Interviewer: The target is a bacterial type II toxin-antitoxin system MqsA family antitoxin, with this sequence: MTCTTCKTGTYKSGTATVVLKKEDSTIIIKQVPAEICDQYGEYILSSGITKIVLEMADEAWRKGSEAEIRWFAA

The starting antibody Fv, numbered sequentially along each chain, is: VH: EVQLQQSGAELVRPGASVKLSCKASGYNFGSYDMHWVKQTPVHGLEWIGAIFLLVGNIVYNQKFKGKATLTADISSTTAYMELRSLTSEDSAVYFCISQSNPGIEDYWGQGTTLTVSS VL: DIVMTQSPSSLAVSAGEKVTLSCKSSQSLFHEYSKRNYLAWYQQKPGLSPTLLIYWASTRASGVPDRFTGSGSGTDFTLTITSVQAEDLAVYYCKQDLDDITFGGGTKLEIK

Co-folded model of the target and the binder:
Amino acid sequence: MTCTTCKTGTYKSGTATVVLKKEDSTIIIKQVPAEICDQYGEYILSSGITKIVLEMADEAWRKGSEAEIRWFAA
Amino acid sequence: EVQLQQSGAELVRPGASVKLSCKASGYNFGSYDMHWVKQTPVHGLEWIGAIFLLVGNIVYNQKFKGKATLTADISSTTAYMELRSLTSEDSAVYFCISQSNPGIEDYWGQGTTLTVSS
Amino acid sequence: DIVMTQSPSSLAVSAGEKVTLSCKSSQSLFHEYSKRNYLAWYQQKPGLSPTLLIYWASTRASGVPDRFTGSGSGTDFTLTITSVQAEDLAVYYCKQDLDDITFGGGTKLEIK
Repeated sequence: MTCTTCKTGTYKSGTATVVLKKEDSTIIIKQVPAEICDQYGEYILSSGITKIVLEMADEAWRKGSEAEIRWFAA
Repeated sequence: EVQLQQSGAELVRPGASVKLSCKASGYNFGSYDMHWVKQTPVHGLEWIGAIFLLVGNIVYNQKFKGKATLTADISSTTAYMELRSLTSEDSAVYFCISQSNPGIEDYWGQGTTLTVSS
Repeated sequence: DIVMTQSPSSLAVSAGEKVTLSCKSSQSLFHEYSKRNYLAWYQQKPGLSPTLLIYWASTRASGVPDRFTGSGSGTDFTLTITSVQAEDLAVYYCKQDLDDITFGGGTKLEIK
């Protein structure tokens, strides 16, 4: 699939680090399954993976985390 | 109170395009997901795609790629869906759906009836 | 695409009766990381938009009466309505969102 950002790369299966910010809180989720552009490393997430990432971030925000690093599979 | 107000019914000719709107209020628009669904008697409920505003991600159902384009304007808290190259197959009720997190609740707009007729 | 199959397609019951609606998916809706089943139930009353009843297979959405209970896991899911009320006249849909969202064909519930 041709990269929509750079228009010259192709997406390949891989993992990405997703950074989510809300107010003063930053949640970093590592090794998220993604499609990665092979030119500049831009990523896209499927709808299912995006939902899980948002659930993980919400769980951390509900606990009051100001900064947290989590692994997607952990 | 969460509210999604969709634009009014549309009667359009085949081959035209239409842009449907969904005005949101009562929540932080930029933090929630906006989905679009088509309802017809023949196919029931079909998911068209979503904008995941907090992540900045847009995902389309393969069936609707090239048919639908999803956009959003955060400053006016309005989501849009453009449908192009309309045929009678596009006649349906279209819903926008805001999905909140936490508590995974969703809120449906009232629906927009699109009629494509020559 | 994950195919969602609902049964029965319709039924009519008397008020106060218990009903059980079935939803089956073509593949497991369980995600091993989140430990959740990504199955939801919706109610659509005549002339109205659908409303969420149940998410994650068994979690009741806010404001949904206790008579609505979701159960099941993997590929087999059930919505149970204990003591059906007249206002429960609706079409009930299941939905998966483990992957690209798909809906079941719906079950029409009528009250005799």

Designer: All structures and outcomes here come from computation, not from measurement.

Interviewer: Might the VL D97L variant be expected to bind the target more poorly?

Designer: Yes, poorer binding is expected. VL Asp97, in CDR-L3, lies against target Lys51 and forms a salt bridge with it. Leucine cannot pair with that charge, which is a plausible cause, although the variant cannot be placed reliably on the target. Aspartate stays.

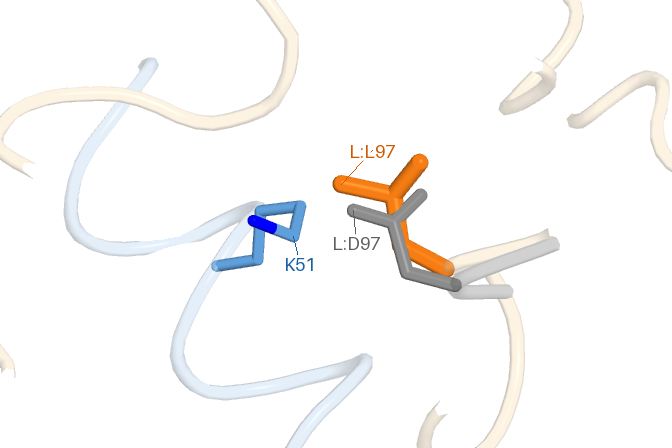
VL D97L laid onto the earlier pose beside target Lys51, with the old side chain gray, the new one orange and the target blue. Throughout, dashed lines are the polar contacts of just the one model drawn; the description keeps to bonds found in a majority of the models.

Interviewer: Is VH N101L, in CDR-H3, likely to gain or lose affinity?

Designer: Likely neither; predicted affinity holds. The asparagine hydrogen-bonds to the backbone of target Leu54 and touches target Asp58, whereas leucine rests against target Leu54. Nonpolar contact may offset the lost bond. The starting sequence remains the working design.

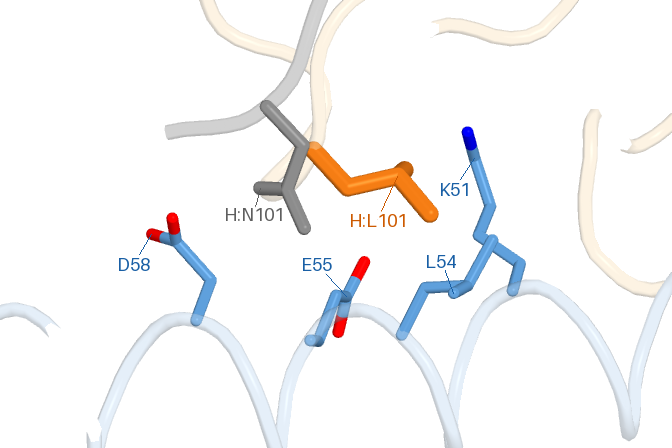
VH N101L with target Lys51, Leu54, Glu55 and Asp58.

Interviewer: Will VH F52Y with VH L54W let the binder engage the target more strongly?

Designer: No, less strongly, by prediction. In CDR-H2, VH Phe52 meets target Ser47 and Thr50, while VH Leu54 sits against target Leu20, Leu54 and Trp61. The added hydroxyl or the bulky indole may fit badly, but no dependable pose emerges and neither can be singled out. Both are dropped.

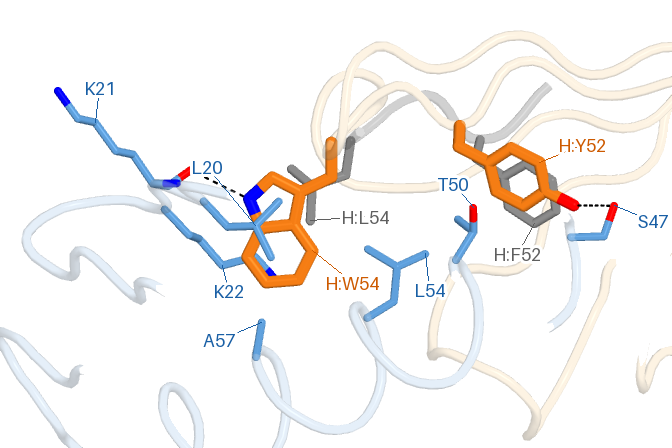
VH F52Y and L54W with target residues including Leu20, Ser47, Thr50 and Leu54.

Interviewer: What does pairing VH S31D with VH N101L do to affinity?

Designer: It raises predicted affinity. VH Ser31, in CDR-H1, has no lasting contact, but aspartate reaches target Lys22, whose positive charge should suit it. VH Leu101 again trades polar contacts for packing against target Leu54. Since N101L alone is neutral, the gain probably comes from S31D or from the combination. Both enter the working design.

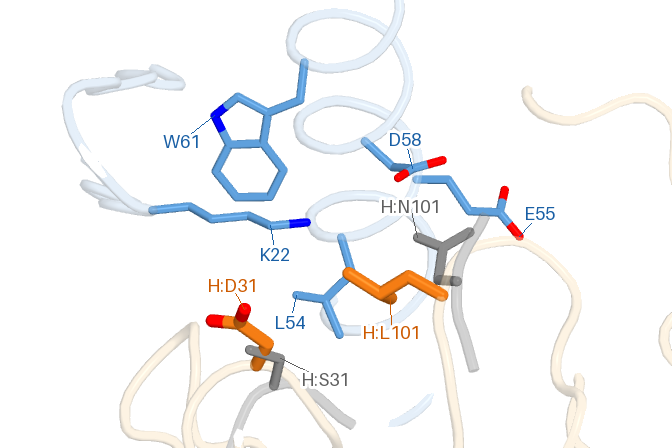
VH S31D and N101L with target Lys22, Leu54, Glu55, Asp58 and Trp61.

Interviewer: Might VH L54P be expected to bind more poorly?

Designer: Yes, far poorer binding is expected. The leucine covers a hydrophobic patch formed by target Leu54 and Trp61. Proline has less reach and may distort CDR-H2, though the variant's placement is too uncertain to tell. Leucine stays.

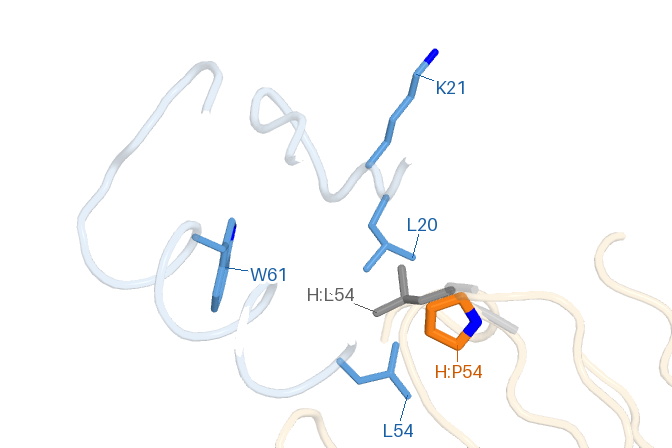
VH L54P with target Leu20, Lys21, Leu54 and Trp61.

Interviewer: Assess whether VL Y33P is likely to gain or lose affinity.

Designer: It is predicted to lose affinity. This CDR-L1 tyrosine lies against target Ile52 and Met56 and hydrogen-bonds to target Arg70. A ring with a polar tip seems well matched to that mixed surface, while proline keeps no consistent contact. Tyrosine is retained.

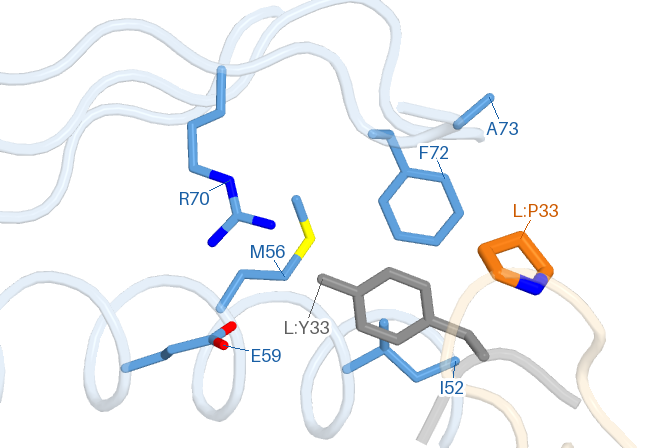
VL Y33P with target residues including Ile52, Met56 and Arg70.

Interviewer: Will VL H31S, in the same loop, let the binder engage more strongly?

Designer: Yes, more strongly, as modelled. Histidine touches target Ile52 and serine gives that up, but VL Asp99 gains a hydrogen bond to the backbone of target Gly48. The smaller side chain may let the neighbouring CDR-L3 settle better. Serine joins the working design.

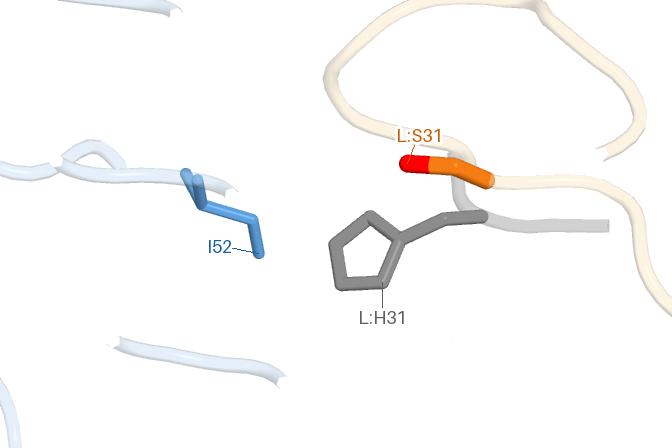
VL H31S with target Ile52.

Interviewer: What do VH P102Y and VL D100S together do to affinity?

Designer: Nothing meaningful; computed affinity holds steady. In CDR-H3, proline's contact with target Lys51 gives way to a tyrosine that meets target Glu55 and hydrogen-bonds to target Asp58. In CDR-L3, aspartate bonds to target Ser47 through both backbone and side chain, while serine only grazes it. A gain and a loss may cancel. Neither substitution is kept.

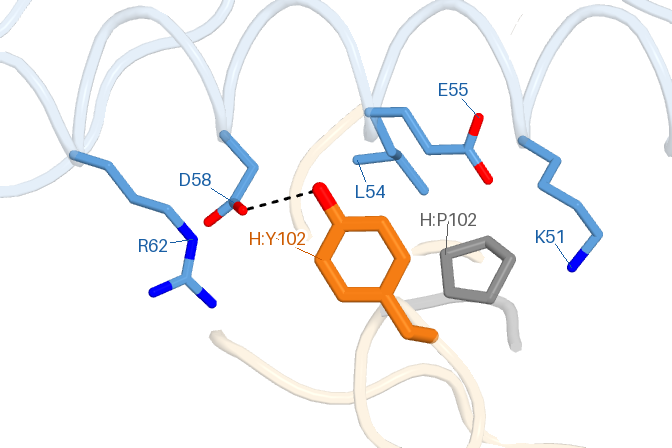
VH P102Y with target Lys51, Leu54, Glu55, Asp58 and Arg62.

Interviewer: Might VH G103S, in CDR-H3, bind more poorly?

Designer: Yes, poorer binding is expected. Neither residue holds a target contact, and the shifts elsewhere are mixed. For example, VH Asp31 gains a salt bridge with target Lys22, while VL Tyr33 leaves target Met56 and VL Asp99 loses its bond to target Gly48. The loop may need the flexibility of glycine, which stays.

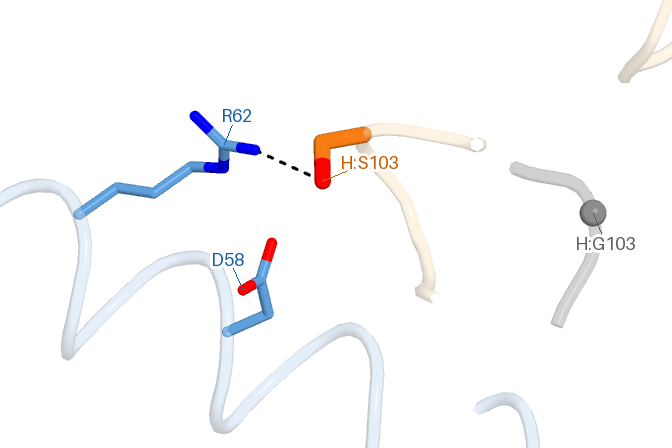
VH G103S, with the old binder laid onto the new pose, near target Asp58 and Arg62.

Interviewer: Is VL D99N likely to gain or lose affinity?

Designer: A loss is predicted. This CDR-L3 aspartate hydrogen-bonds to target Ser47 and the backbone of target Gly48, and its own backbone bonds to target Lys51. Asparagine merely brushes target Ser47. The two are similar in size, so the carboxylate's charge and ability to accept hydrogen bonds probably matter. Aspartate remains.

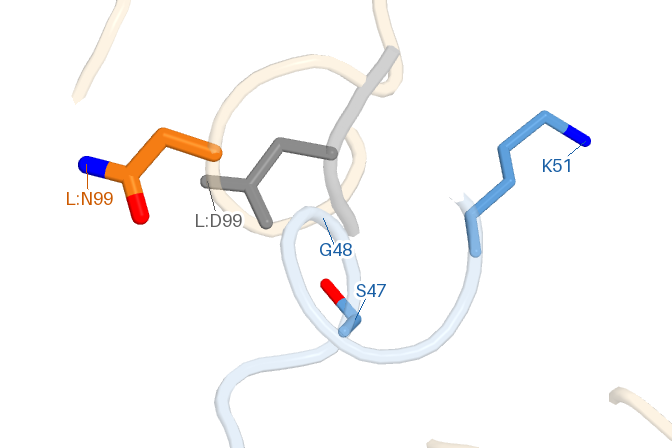
VL D99N with target Ser47, Gly48 and Lys51.

Interviewer: Will VH V59S let the binder engage more strongly?

Designer: No, less strongly in the prediction. The CDR-H2 valine rests on target Ser47, whereas serine only skims target Leu45, Ser46 and Ser47. Valine's branched bulk seems more useful here than a hydroxyl, so it stays.

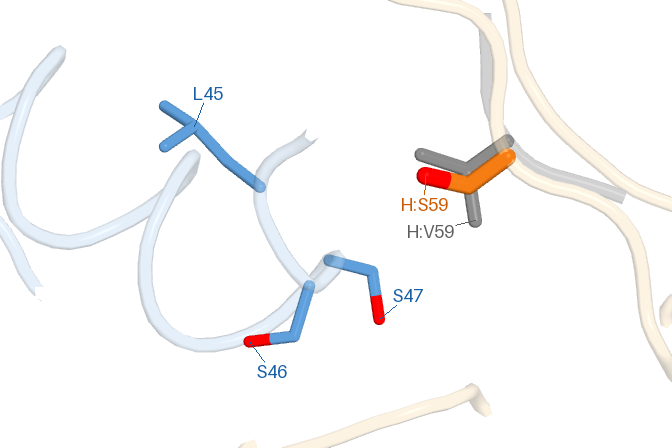
VH V59S with target Leu45, Ser46 and Ser47.

Interviewer: What does VL E32S do to affinity?

Designer: It raises modelled affinity. Neither residue at this CDR-L1 position holds on to the target, so contacts do not explain the result. Removing a negative charge might ease repulsion from target Glu55 and Glu59, but that is conjecture. The working design takes the serine.

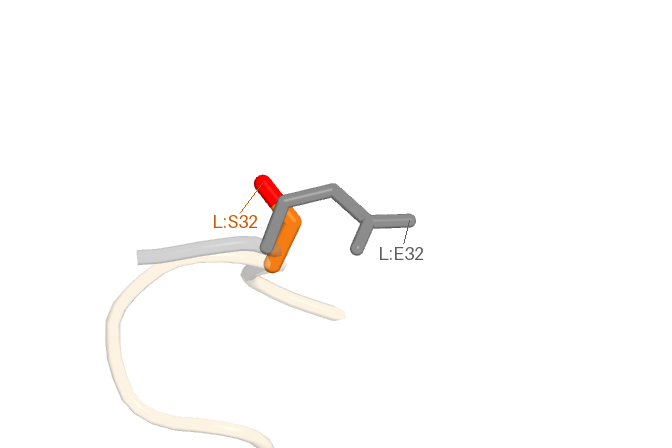
VL E32S, with no target residue close enough to draw.

Interviewer: Might VL D97L be expected to bind more poorly in this working design?

Designer: Yes, far poorer binding is expected. The aspartate holds target Lys51 by a salt bridge and a backbone hydrogen bond. Leucine still touches the lysine but makes neither, and packing is lost at VH Val55, VH Pro102 and VL Tyr33. Nonpolar contact apparently cannot replace the charge pair. Aspartate stays.

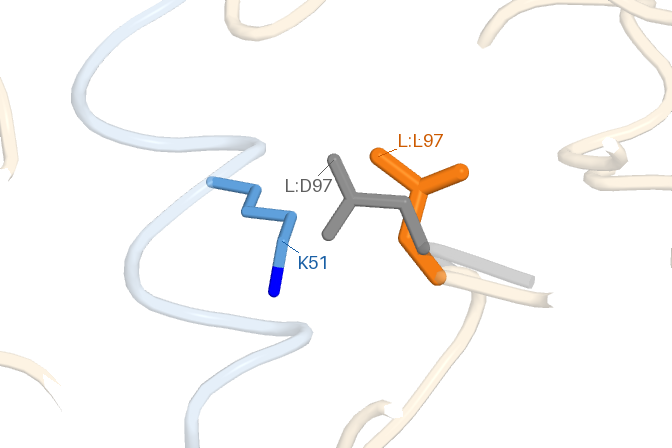
VL D97L with target Lys51.

Interviewer: Assess whether a design with VL Y33L and VL D97H is likely to gain or lose affinity.

Designer: It is predicted to lose a great deal. Leucine touches target Phe72 in place of tyrosine's spread across target Ile52, Glu55 and Met56. Histidine scarcely reaches target Lys51, and VL Asp99 loses its bonds to target Gly48 and Lys51. VH Asp33 and VH Gln99 pick up that lysine, apparently without making up the difference. Either substitution could contribute, and both are discarded.

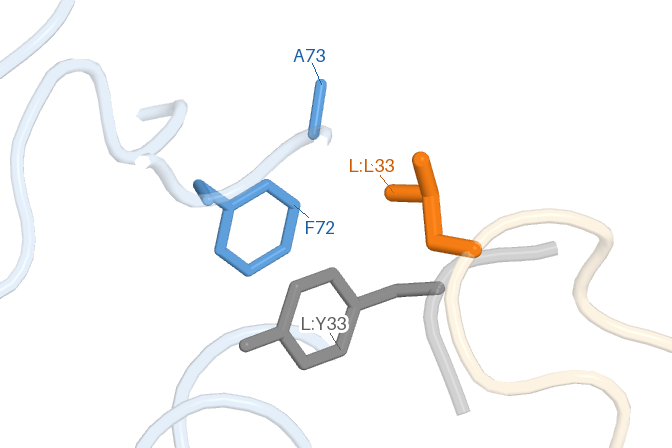
VL Y33L, with the old binder laid onto the new pose, near target Phe72 and Ala73.

Interviewer: Will VH Q99T, in CDR-H3, let the binder engage more strongly?

Designer: No, weaker engagement is predicted. The glutamine has no persistent target contact in the working design, and threonine makes none. However, the backbones of VL Asp97 and VL Asp99 lose their bonds to target Lys51, suggesting that glutamine helps arrange the loops around it. Glutamine is kept.

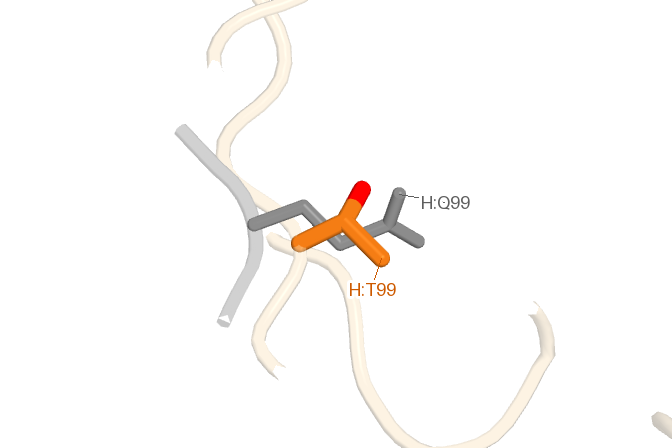
VH Q99T, with no target residue near enough to show.

Interviewer: What does VH I104T, in that same loop, do to affinity?

Designer: It raises predicted affinity. Neither side chain stays in touch with the target. Elsewhere, VL Tyr33 gains a hydrogen bond to target Arg70, while VH Leu101 parts from target Leu54. The effect is presumably indirect, and these shifts do not clearly account for it. Threonine is carried forward.

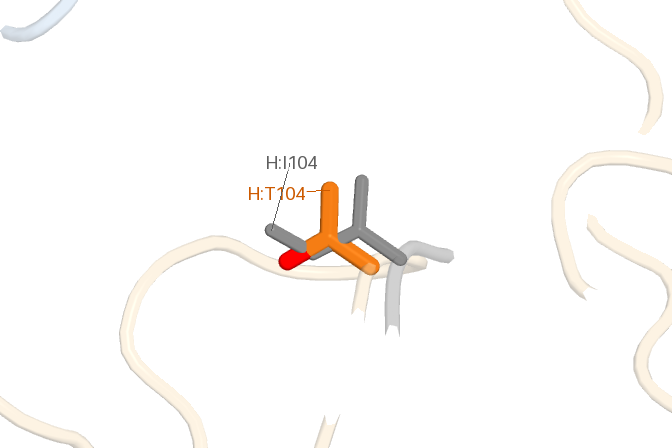
VH I104T, with no target residue within drawing range.

Interviewer: Might VL L98H be expected to bind more poorly?

Designer: Yes, poorer binding is expected. Leucine makes only glancing contact with target Gly48 and Lys51, and histidine with just the lysine. Yet VL Asp97 loses its salt bridge and VL Asp99 its bond to target Gly48. Leucine may position these flanking aspartates in CDR-L3, and it stays.

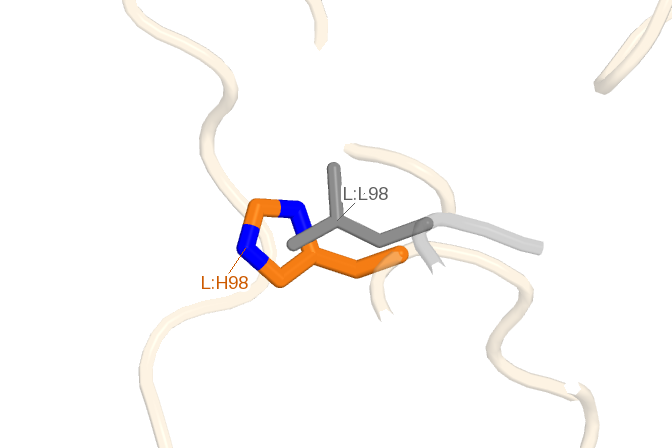
VL L98H, with no target residue close enough to appear.

Interviewer: Which design is best overall?

Designer: The one carrying VH S31D, N101L and I104T with VL H31S and E32S. It is predicted to bind far better than the start, and its interface is modelled with confidence. Its sequence is: VH: EVQLQQSGAELVRPGASVKLSCKASGYNFGDYDMHWVKQTPVHGLEWIGAIFLLVGNIVYNQKFKGKATLTADISSTTAYMELRSLTSEDSAVYFCISQSLPGTEDYWGQGTTLTVSS VL: DIVMTQSPSSLAVSAGEKVTLSCKSSQSLFSSYSKRNYLAWYQQKPGLSPTLLIYWASTRASGVPDRFTGSGSGTDFTLTITSVQAEDLAVYYCKQDLDDITFGGGTKLEIK

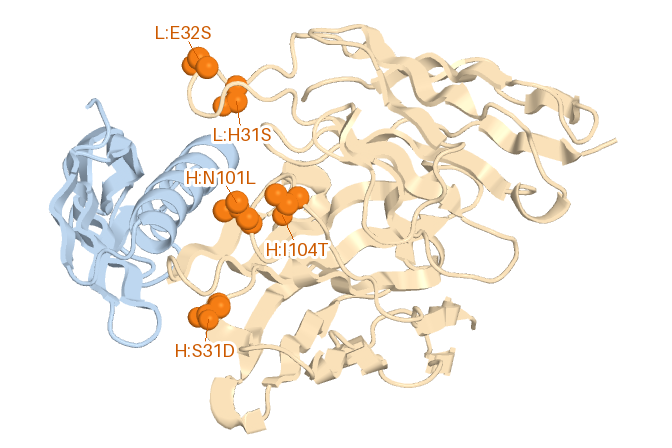
The whole final complex, with the target pale blue, the binder pale orange and side chains that differ from the start as orange spheres.

Interviewer: What does this target want from a binder?

Designer: The predictions favor an acidic CDR-L3, with VL Asp97 pairing with target Lys51 and VL Asp99 bonding to target Gly48 and Lys51. VL Asp100 adds a bond to target Ser47, though it is not shown to be essential. In CDR-L1, they favor an aromatic ring with a polar tip: VL Tyr33 spans target Ile52, Glu55 and Met56 and bonds to target Glu59 and Arg70.

On VH, they favor moderately sized hydrophobic side chains, with VH Leu54 on target Leu54 and Trp61 and VH Val59 on target Ser47, and probably an acid at VH position 31 beside target Lys22. VH Phe52 and Val55 cover target Thr50 and Leu54, VH Asn57 bonds to target Leu45 and Thr50, and VL Tyr38 bonds to target Glu55, though none of these is varied alone.

Away from direct contact, the predictions favor small polar residues at VL positions 31 and 32 and VH position 104, but retaining VH Gln99, VH Gly103 and VL Leu98. They weigh against removing the charge from VL Asp97 or Asp99, putting proline at VH position 54 or VL position 33, and enlarging VH Phe52 and Leu54 together.